The surface this binder covers belongs to a bacterial protein, the DUF5615 domain-containing protein, and has two main parts. One is a strand near the end of the chain, greasy in the middle and charged at its tip. The other is a helical stretch beside it that offers proline, methionine, alanine and glutamine side chains. The binder is a nanobody whose third loop, CDR3, runs along the strand and forms backbone hydrogen bonds with it, while CDR1, CDR2 and part of the framework lean on the helices. Every structure and every binding outcome here is computed, not measured in a laboratory.

Mutations are tried one after another, each on the best design so far, the incumbent. Residues are numbered sequentially along each chain.

Target sequence: MRIILDNCTPAPLRRHLVGHEVTLAAQRGWAALSNGDLIKVAESEFDLLITCDRNLRYQQNLTGRTIAILELGVQQWPDLKPLAPMVAQAVDTISPGQYLIILERE

Starting nanobody sequence: QVQLQESGGGLVQPGGSLRLSCAASGRISSGYTGSWFRQAPGKEREFVAVARRSPGRNFYADSVQGRFTVSRDDAKNTVYLQMNSLKPEDTAVYYCAILQRVSGQILMIYWGQGTQVTVSS

Folding the sequences together gives this model.
């Protein structure tokens, strides 16, 4: 898949997304875009947005879009790092237009 | 609650074999993904293998490819790791993990407590 990581998503995660084309939003000059603007520019070029922004599902009308969204339950690399292989598994199962949130059992 | 219990670890000589089991209890969806991780002393936890519904979609870390086989028994909600041609560098605590969908939008990760595998002469 063609995957974009938003600016809040830790860049080291891409080492675990082997077999995908992974782009950082900053690499496109998109690091400062609002969630709505990021989705608009990304949806024609990317299959999946990975984000740590918990507000995205409340701020945006995602009905009818084909870009998938995977929301991470943690924002910092030390917390994400042990979960990164499971994030990769979720990426392999996500379908067009899905919004999924990956969480760890407390 | 979902709980995972690993078993089958132990002490084995280089070149030997072990079979690990991970029994899942509680509400388990038929579409769960089961995986194995390991952590050696002083090292970070690393991925070992993932079992999918279709065995042809199983995936392995390069360090274990060709030596380890992951499988699942859906009737028992159990994930297995067959470890052959074991080497001293395979010494670690092995953890089972399950990823499953618990609602329309939520994927949940569950971890087991770990089982020790020691490969030594």
């Amino acid at each position: 898949m063609r995957i974009i990581l938003d600016n809040c998503t830790p860049a080291p995660l891409r080492r675990h997304l082997v077999g995908h084309e992974v782009t950082l939003a900053a690499q496109r000059g998109w690091a400062a875009l609002s969630n709505g603007d990021l989705i608009k520019v990304a949806e024609s070029e990317f299959d999946l947005l990975i984000t740590c922004d918990r507000n995205l599902r409340y701020q945006q009308n995602l009905t009818g879009r084909t870009i998938a969204i995977l929301e991470l339950g943690v924002q910092q690399w030390p917390d994400l790092k042990p979960l990164a292989p499971m994030v990769a598994q979720a990426v392999d199962t996500i379908s067009p237009g899905q919004y999924l949130i990956i969480l760890e059992r407390e | 609650q979902v709980q995972l219990q690993e078993s089958g670890g132990g002490l084995v000589q280089p070149g030997g074999s072990l079979r690990l089991s991970c029994a899942a209890s509680g509400r388990i969806s038929s579409g769960y993904t089961g995986s194995w991780f390991r952590q050696a002393p002083g090292k970070e936890r690393e991925f070992v293998a993932v079992a999918r519904r279709s065995p042809g979609r199983n995936f392995y870390a390069d360090s274990v490819q060709g030596r380890f086989t992951v499988s699942r028994d859906d009737a028992k909600n159990t994930v297995y790791l067959q470890m052959n041609s074991l080497k001293p560098e395979d010494t670690a605590v092995y953890y089972c993990a399950i990823l499953q969908r618990v609602s329309g939008q939520i994927l949940m990760i569950y971890w087991g407590q770990g089982t020790q595998v020691t490969v030594s002469s």

The first variant is Thr33Ile, in CDR1. So, the Thr33Ile variant versus the starting design: the variant is predicted to bind tighter. Binder Thr33 rests against target Gln89, and Ile33 keeps that contact, while binder Leu99 in CDR3 loses its own touch on Gln89. The gain may reflect the larger, more hydrophobic side chain at 33. Ile33 is carried forward.

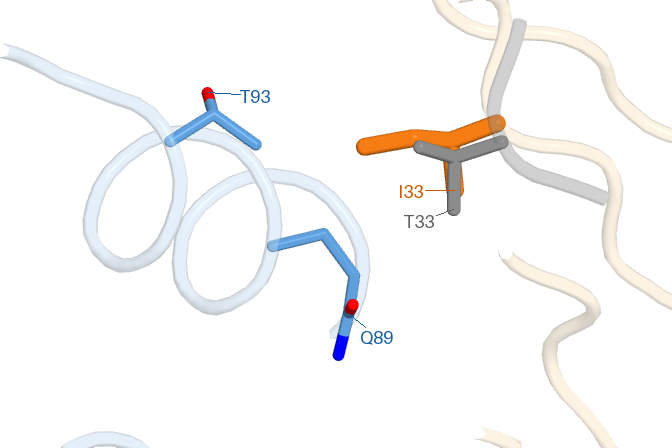
Thr33Ile beside target residues Gln89 and Thr93, with the old side chain in gray, the new one in orange and the target in blue. Throughout, dashed lines are the polar contacts of just the one model drawn; only those that persist from model to model count as bonds in the text.

Next comes Ile33Leu/Arg101Gly, pairing CDR1 with CDR3. When you put both mutations into the binder, predicted affinity for the target falls a long way. Leu33 still touches target Gln89 and adds Thr93. Arg101 only grazes target Gln98 and Leu100, and Gly101 reaches nothing steadily. Binder Leu107 also loses target Ala90. Glycine has no side chain to offer, which may contribute, but the pair can't be separated here. The incumbent stays.

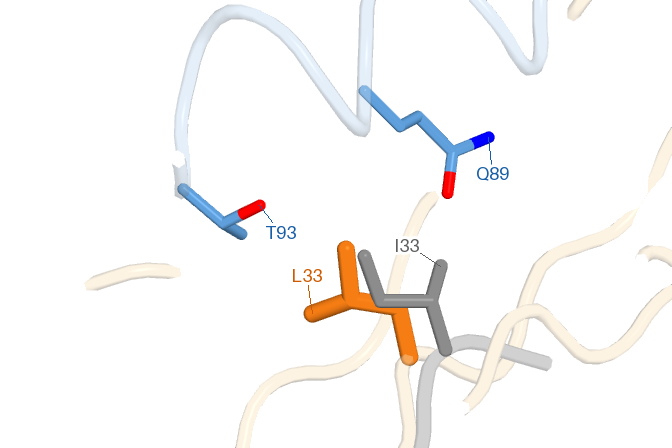
Ile33Leu beside target residues Gln89 and Thr93.

Ile98Leu/Leu107Val changes two hydrophobic residues of CDR3. In the presence of this pair, binding to the target appears greatly diminished in the prediction. Residue 98 merely brushes target Met86 before and after. Leu107 sits against target Ala90, Leu100 and Ile102, but Val107 keeps only Leu100, although its backbone hydrogen bonds to Ile101 and Leu103 survive. Binder Ile33 and Leu99 lose contacts too. Valine's smaller side chain may leave space unfilled, though two mutations share the result. The incumbent is unchanged.

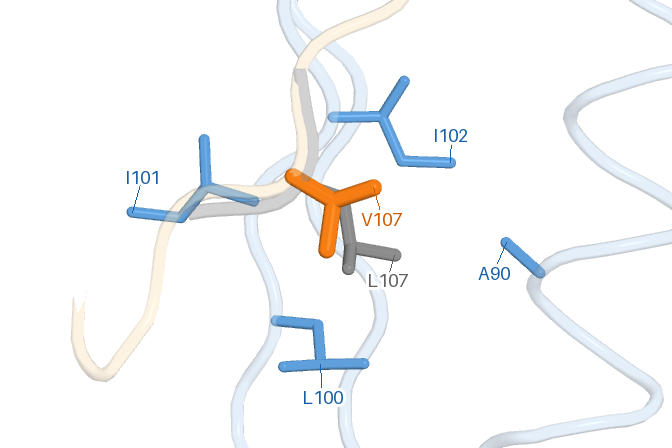
Leu107Val beside target residues Ala90, Leu100, Ile101 and Ile102.

The same CDR3 position now goes the other way in size, with Leu107Phe. The binder is altered by this mutation, and its modelled grip on the target is thereby loosened severely. Phe107 keeps target Leu100 and both backbone hydrogen bonds but gives up Ala90 and Ile102. Binder Leu99 also loses Ile102, while Ile106 gains Ile101. The bulky aromatic ring probably suits this spot less well than leucine. Leu107 stays.

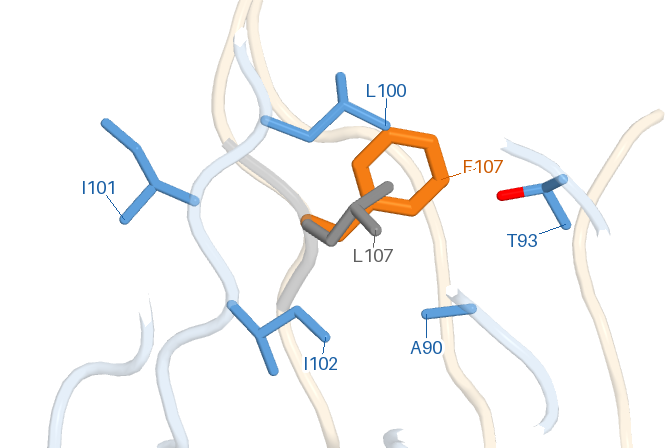
Leu107Phe beside target residues Ala90, Thr93, Leu100, Ile101 and Ile102.

Ile98Arg/Leu99Ile alters two neighbors in CDR3. If the pair is applied to the binder, binding is predicted to go down sharply. Arg98 does no more than Ile98 did, a light touch on target Met86. At 99, leucine's contacts with target Ala90 and Ile102 become isoleucine's contacts with Met86 and Ile102. Elsewhere, binder Ala97 gains Met86 and Ile106 gains Ile101, but Leu107 loses Ala90. A positive charge beside a greasy methionine is a plausible cost, yet either mutation could be responsible. Neither is kept.

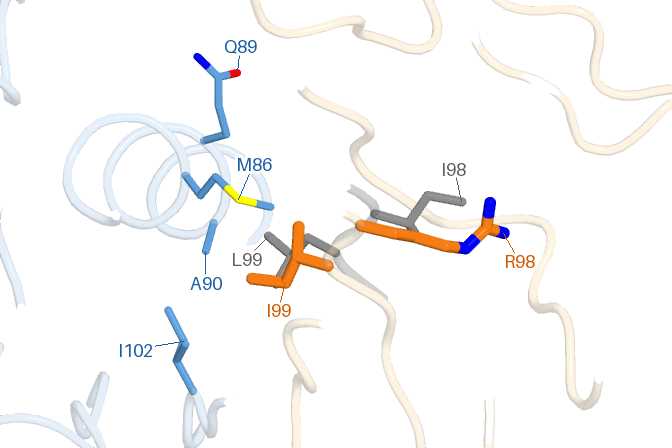
Ile98Arg and Leu99Ile beside target residues Met86, Gln89, Ala90 and Ile102.

Ile33Leu/Gly104Phe joins a CDR1 mutation to one in CDR3. So, this variant versus the incumbent: it is predicted to bind weaker. Leu33 holds the same contact with target Gln89, and Phe104 touches target Leu100 as lightly as Gly104 did. The one listed loss is between binder Leu107 and target Ala90. Those contacts don't explain the result well, and the two mutations can't be told apart. The incumbent remains.

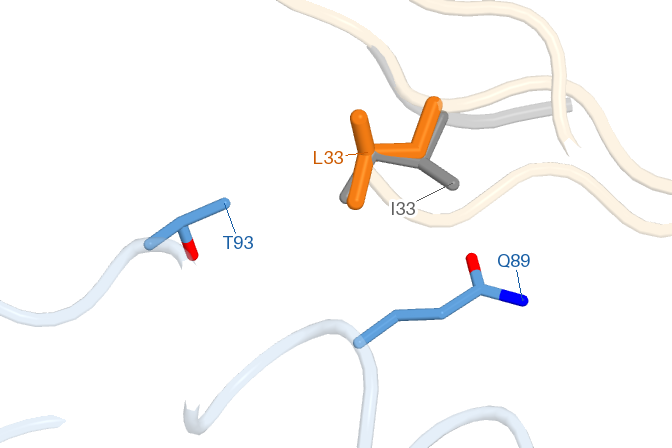
Ile33Leu beside target residues Gln89 and Thr93.

Tyr110Arg sits near the end of CDR3. When you put it into the binder, predicted affinity for the target falls. Tyr110 lies against target Arg105, whereas Arg110 only grazes Arg105 and Glu106, and the neighboring binder residue Ile109 loses its backbone hydrogen bond with Arg105. Two positive charges side by side tend to repel, a likely reason for the loss. Tyr110 stays.

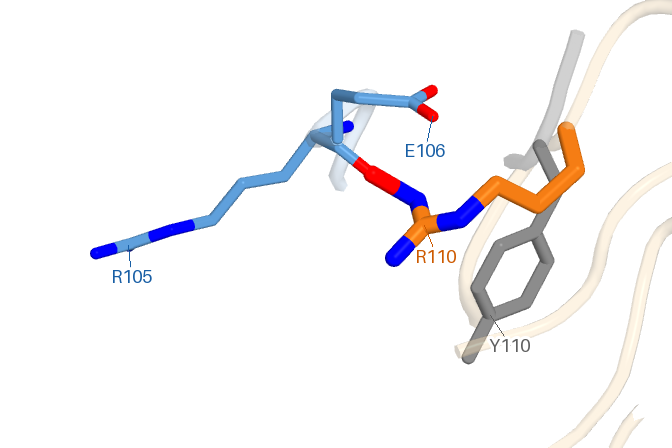
Tyr110Arg beside target residues Arg105 and Glu106.

Leu107Val now appears alone. In the presence of this mutation, binding to the target appears greatly diminished in the prediction. Val107 again drops target Ala90 and Ile102, keeping Leu100 and its backbone hydrogen bonds to Ile101 and Leu103. Binder Leu99 loses Ile102 as well. With no partner mutation to share the blame, the shorter side chain looks like the problem: valine seems too small here. Leu107 is retained.

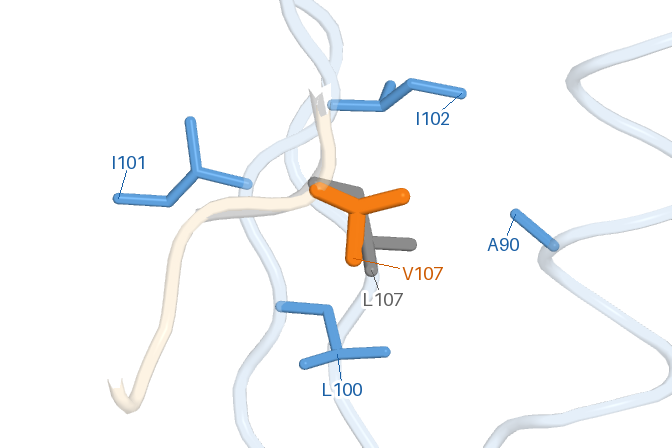
Leu107Val, as a single mutation, beside target residues Ala90, Leu100, Ile101 and Ile102.

Gln105Val replaces a polar CDR3 residue with a hydrophobic one. The binder is altered by this mutation, and its grip on the target is kept about as it was, according to the model. Residue 105 makes a backbone hydrogen bond with target Ile101 in both versions, and neither side chain has a steady contact of its own. That probably explains the small effect. The incumbent keeps Gln105.

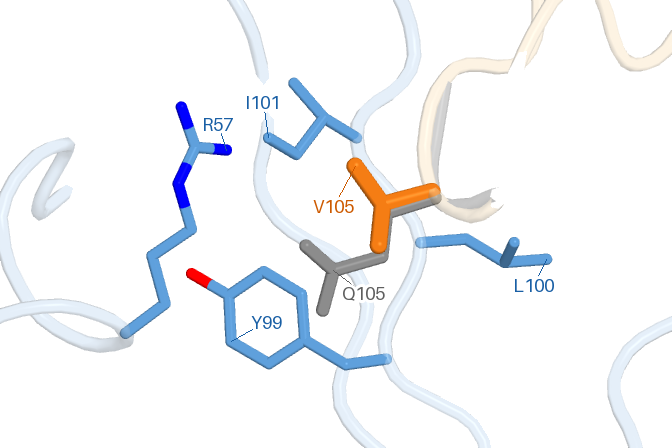
Gln105Val beside target residues Arg57, Tyr99, Leu100 and Ile101.

Arg52Gly/Gln105Leu combines CDR2 and CDR3. If the pair is applied to the binder, binding is predicted to go up. Arg52 gives up a hydrogen bond to target Gln89 and a salt bridge with target Asp92, and Gly52 only skims Gln89. Leu105 settles against target Arg57 and Tyr99 while keeping the backbone bond to Ile101. Around them, binder Ser35 gains Met86, Phe37 trades Pro85 for Pro82, the backbone of binder Arg57 gains a hydrogen bond to Gln89, Glu44 loses its salt bridge with Lys81, and Leu99 loses Ala90. Leucine's new hydrophobic contact may help, but the pair shares the credit. Both mutations join the incumbent.

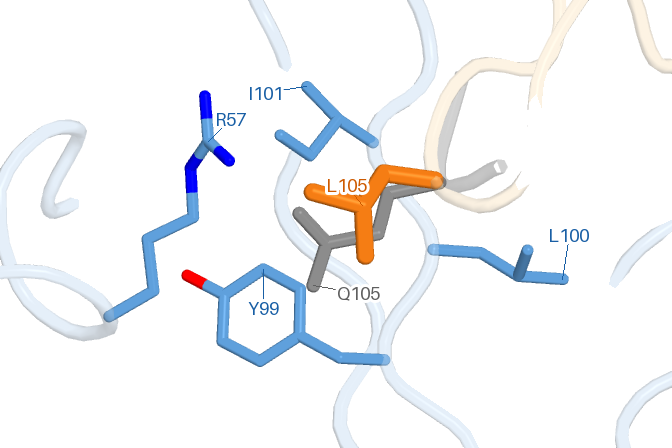
Gln105Leu beside target residues Arg57, Tyr99, Leu100 and Ile101.

Ile109Val trims a CDR3 side chain by one carbon. So, the Ile109Val variant versus the incumbent: the variant is predicted to bind weaker. Val109 keeps target Leu83, Met86 and Glu104 and both backbone hydrogen bonds, to Leu103 and Arg105, but loses Ile102. Elsewhere, binder Glu44 regains its salt bridge with Lys81, binder Arg57 loses one with Asp92, and Trp111 exchanges Leu83 for Glu104. The smaller side chain likely fills the greasy surface less completely. Ile109 stays.

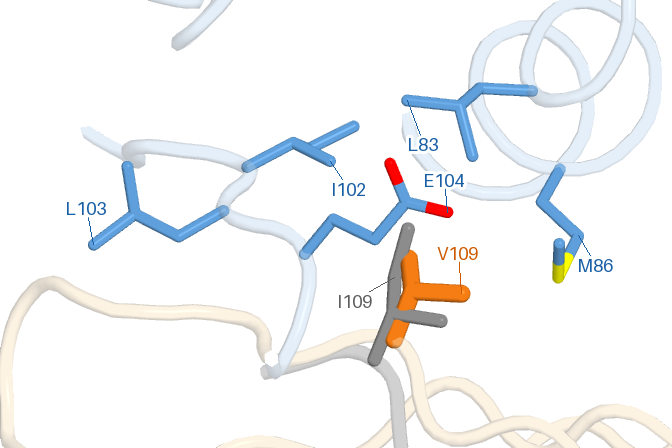
Ile109Val beside target residues Leu83, Met86, Ile102, Leu103 and Glu104.

Val50Ser/Leu99Tyr changes CDR2 and CDR3 together. When you put both into the binder, predicted affinity for the target falls drastically. In the incumbent, Val50 leans on target Gln89 and Leu99 on Met86. For this variant the model can't settle on a reliable arrangement of the two proteins, so there are no new contacts to interpret. Both new side chains are more polar than the old, a possible handicap, but their effects can't be separated. The incumbent holds.

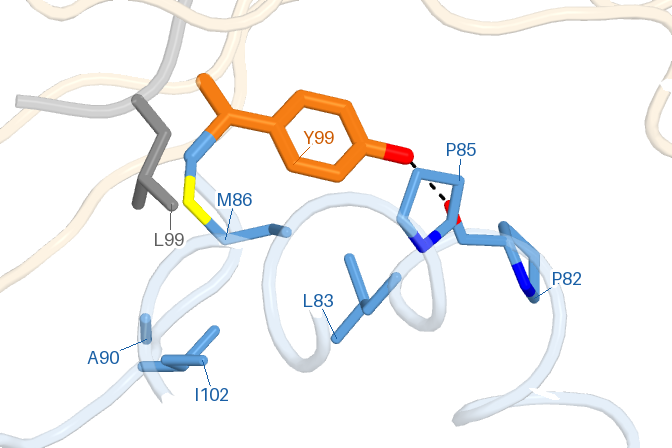
Leu99Tyr beside target residues Pro82, Leu83, Pro85, Met86, Ala90 and Ile102.

Ser35Phe places an aromatic ring in CDR1. In the presence of this mutation, binding to the target appears enhanced in the prediction. Ser35 touches only target Met86, while Phe35 spreads over Pro85, Met86 and Gln89. Binder Phe37 swaps Pro82 for Pro85, Glu44 regains its salt bridge with Lys81, and Leu99 gains Ile102. Binder Arg57 loses its links to Gln89 and Asp92. A large hydrophobic side chain probably suits this proline and methionine surface better than a small polar one. Phe35 is carried forward.

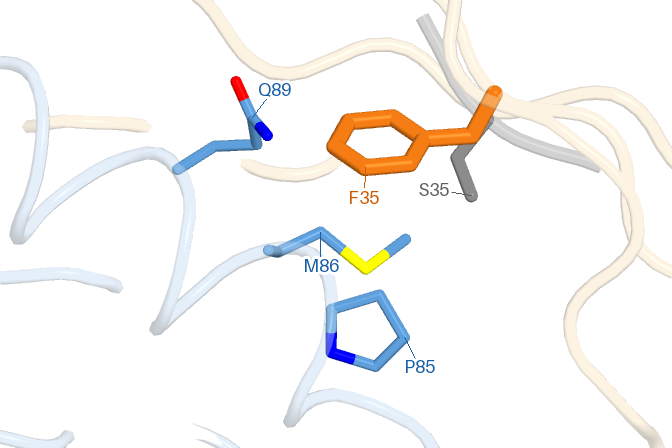
Ser35Phe beside target residues Pro85, Met86 and Gln89.

Arg53Lys/Leu99Ala pairs a CDR2 mutation with one in CDR3. The binder is altered by both, and its modelled grip on the target is thereby loosened severely. Arg53 only skims target Thr93, and Lys53 has no steady contact. Leu99 rests on target Met86 and Ile102, but Ala99 reaches neither. Binder Val50 loses Gln89 and Leu107 loses Ala90, while Ile106 gains Ile101. Alanine's small size could account for much of this, though the pair leaves it open. Neither mutation is kept.

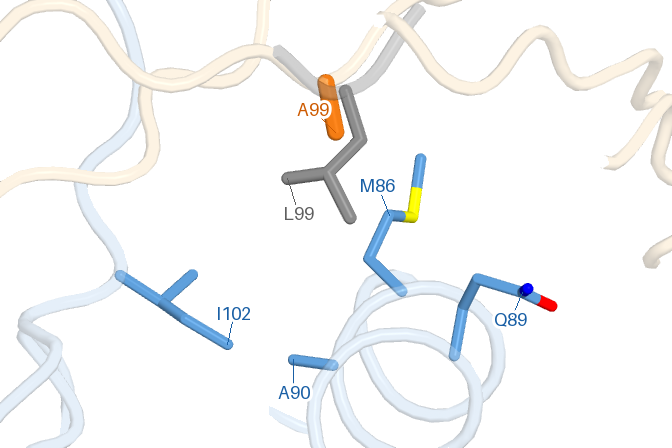
Leu99Ala beside target residues Met86, Gln89, Ala90 and Ile102.

Arg57Thr lies in CDR2. If it is applied to the binder, binding is predicted to stay about flat. In the incumbent, binder Arg57 has no steady contact with the target, and Thr57 has none either. Losing a charge that isn't engaged probably costs little. The incumbent keeps Arg57.

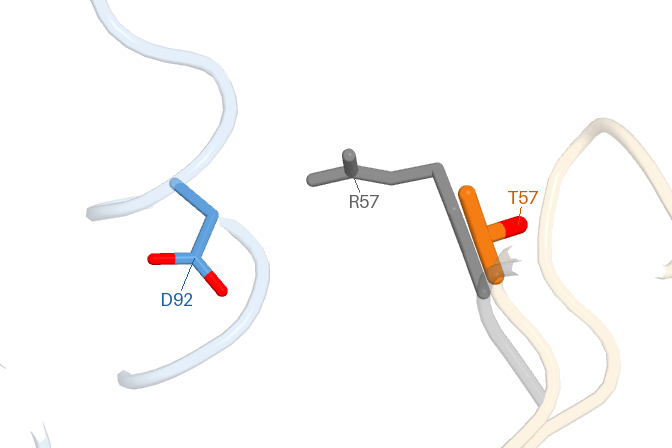
Arg57Thr in the binder beside target residue Asp92.

Leu105Phe returns to CDR3. So, the Leu105Phe variant versus the incumbent: they are predicted to bind about the same. Leu105 sits against target Tyr99, while Phe105 moves to target Arg57, and the backbone hydrogen bond to Ile101 persists. One hydrophobic side chain seems to substitute for another here. Leu105 remains.

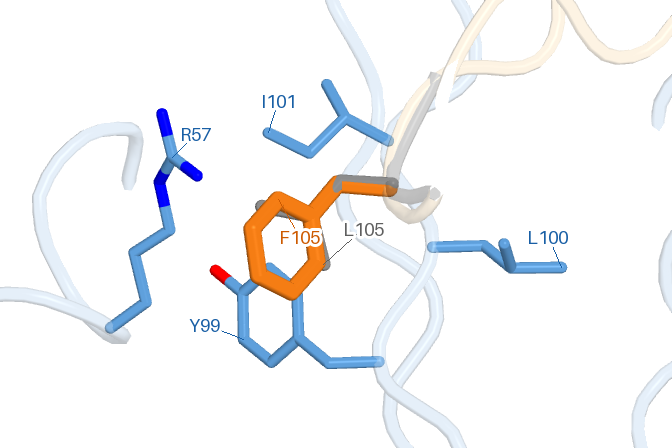
Leu105Phe beside target residues Arg57, Tyr99, Leu100 and Ile101.

Leu99Ala is now tried by itself in CDR3. When you put it into the binder, predicted affinity for the target falls a long way. Ala99 loses target Met86 and Ile102, and nearby binder Leu107 loses Ala90 and Ile109 loses Leu83. Alanine is probably too small to cover the hydrophobic surface that leucine covers. The incumbent keeps Leu99.

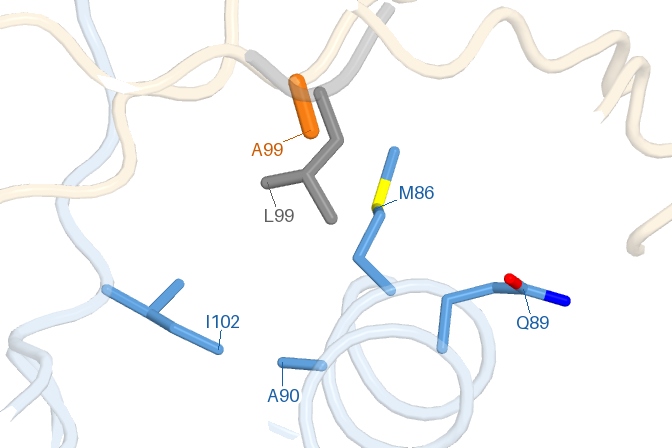
Leu99Ala, as a single mutation, beside target residues Met86, Gln89, Ala90 and Ile102.

Leu107Phe/Ile109Val enlarges one CDR3 side chain and shrinks another. In the presence of this pair, binding to the target appears diminished in the prediction. Phe107 keeps target Ala90 and Leu100 and adds Thr93, but loses Ile102. Val109 keeps Leu83 and Met86 and also loses Ile102, as does binder Leu99. All the backbone hydrogen bonds at 107 and 109 remain. Weaker cover over Ile102 may matter, without showing which mutation costs more. The incumbent stands.

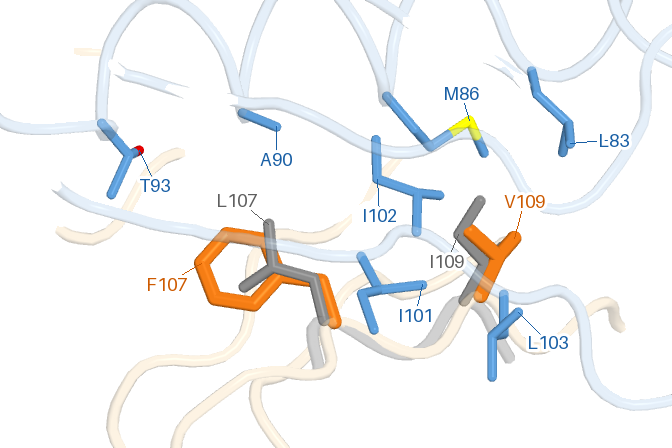
Leu107Phe and Ile109Val beside target residues Leu83, Met86, Ala90, Thr93, Ile101, Ile102 and Leu103.

Leu99Tyr is tested on its own in CDR3. The binder is altered by this mutation, and its modelled grip on the target is thereby loosened severely. Tyr99 keeps target Met86, adds Gln89 and makes a side-chain hydrogen bond to the backbone of Ala90, but loses Ile102. Binder Phe35 also loses Pro85, Val50 loses Gln89 and Leu107 loses Ala90. The bulkier, more polar side chain probably fits poorly among these hydrophobic neighbors, and its new hydrogen bond doesn't make up for that. Leu99 stays.

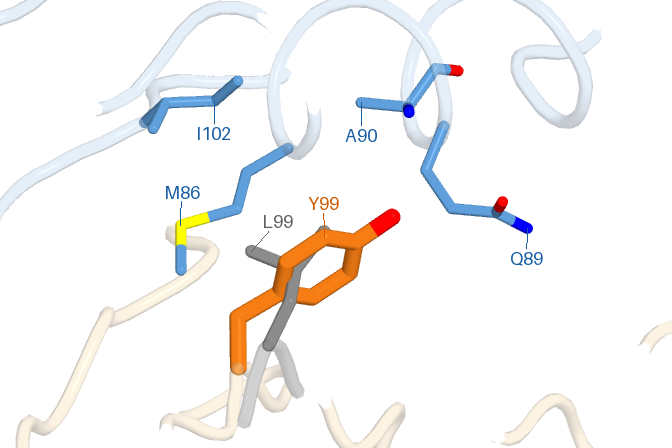
Leu99Tyr, as a single mutation, beside target residues Met86, Gln89, Ala90 and Ile102.

The overall best is therefore the design carrying Thr33Ile, Ser35Phe, Arg52Gly and Gln105Leu. It is predicted to bind far better than the starting nanobody.

Final nanobody sequence: QVQLQESGGGLVQPGGSLRLSCAASGRISSGYIGFWFRQAPGKEREFVAVAGRSPGRNFYADSVQGRFTVSRDDAKNTVYLQMNSLKPEDTAVYYCAILQRVSGLILMIYWGQGTQVTVSS

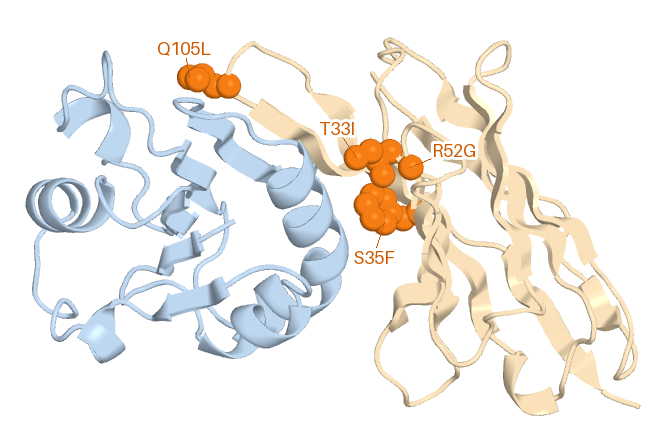
The whole final complex, with the target in pale blue, the binder in pale orange and the side chains that differ from the start as orange spheres.

What does this target want from a binder? The predictions favor a hydrophobic CDR3 running along the strand from Tyr99 to Arg105, held by backbone hydrogen bonds. Those bonds are not enough alone, since the variants at 107 keep theirs and still lose. Leucine is favored at binder position 107, where valine alone and phenylalanine alone both fare far worse. Leucine is also favored at 99: alanine and tyrosine each fail badly alone, while isoleucine was seen only alongside Ile98Arg. At 109, isoleucine is preferred to valine.

Against the helices, the predictions favor phenylalanine over serine at 35, facing Pro85, Met86 and Gln89, and isoleucine over threonine at 33. Leucine at 33 appears only in losing pairs, so its own effect is unknown. At 110, tyrosine suits target Arg105 better than arginine does, which argues against adding positive charge there.

Some positions are more forgiving. Residue 105 tolerates glutamine or valine in the earlier background, and leucine or phenylalanine in the later one. Binder residue 57 can be arginine or threonine. Glycine at 52 belongs to an improved pair, so its share remains uncertain, although the gain does suggest that the polar contacts of Arg52 can be given up. Overall, the predictions favor well-fitted hydrophobic side chains at the center, and advise against shrinking them, swapping in poorly fitting rings, or counting a new hydrogen bond as compensation.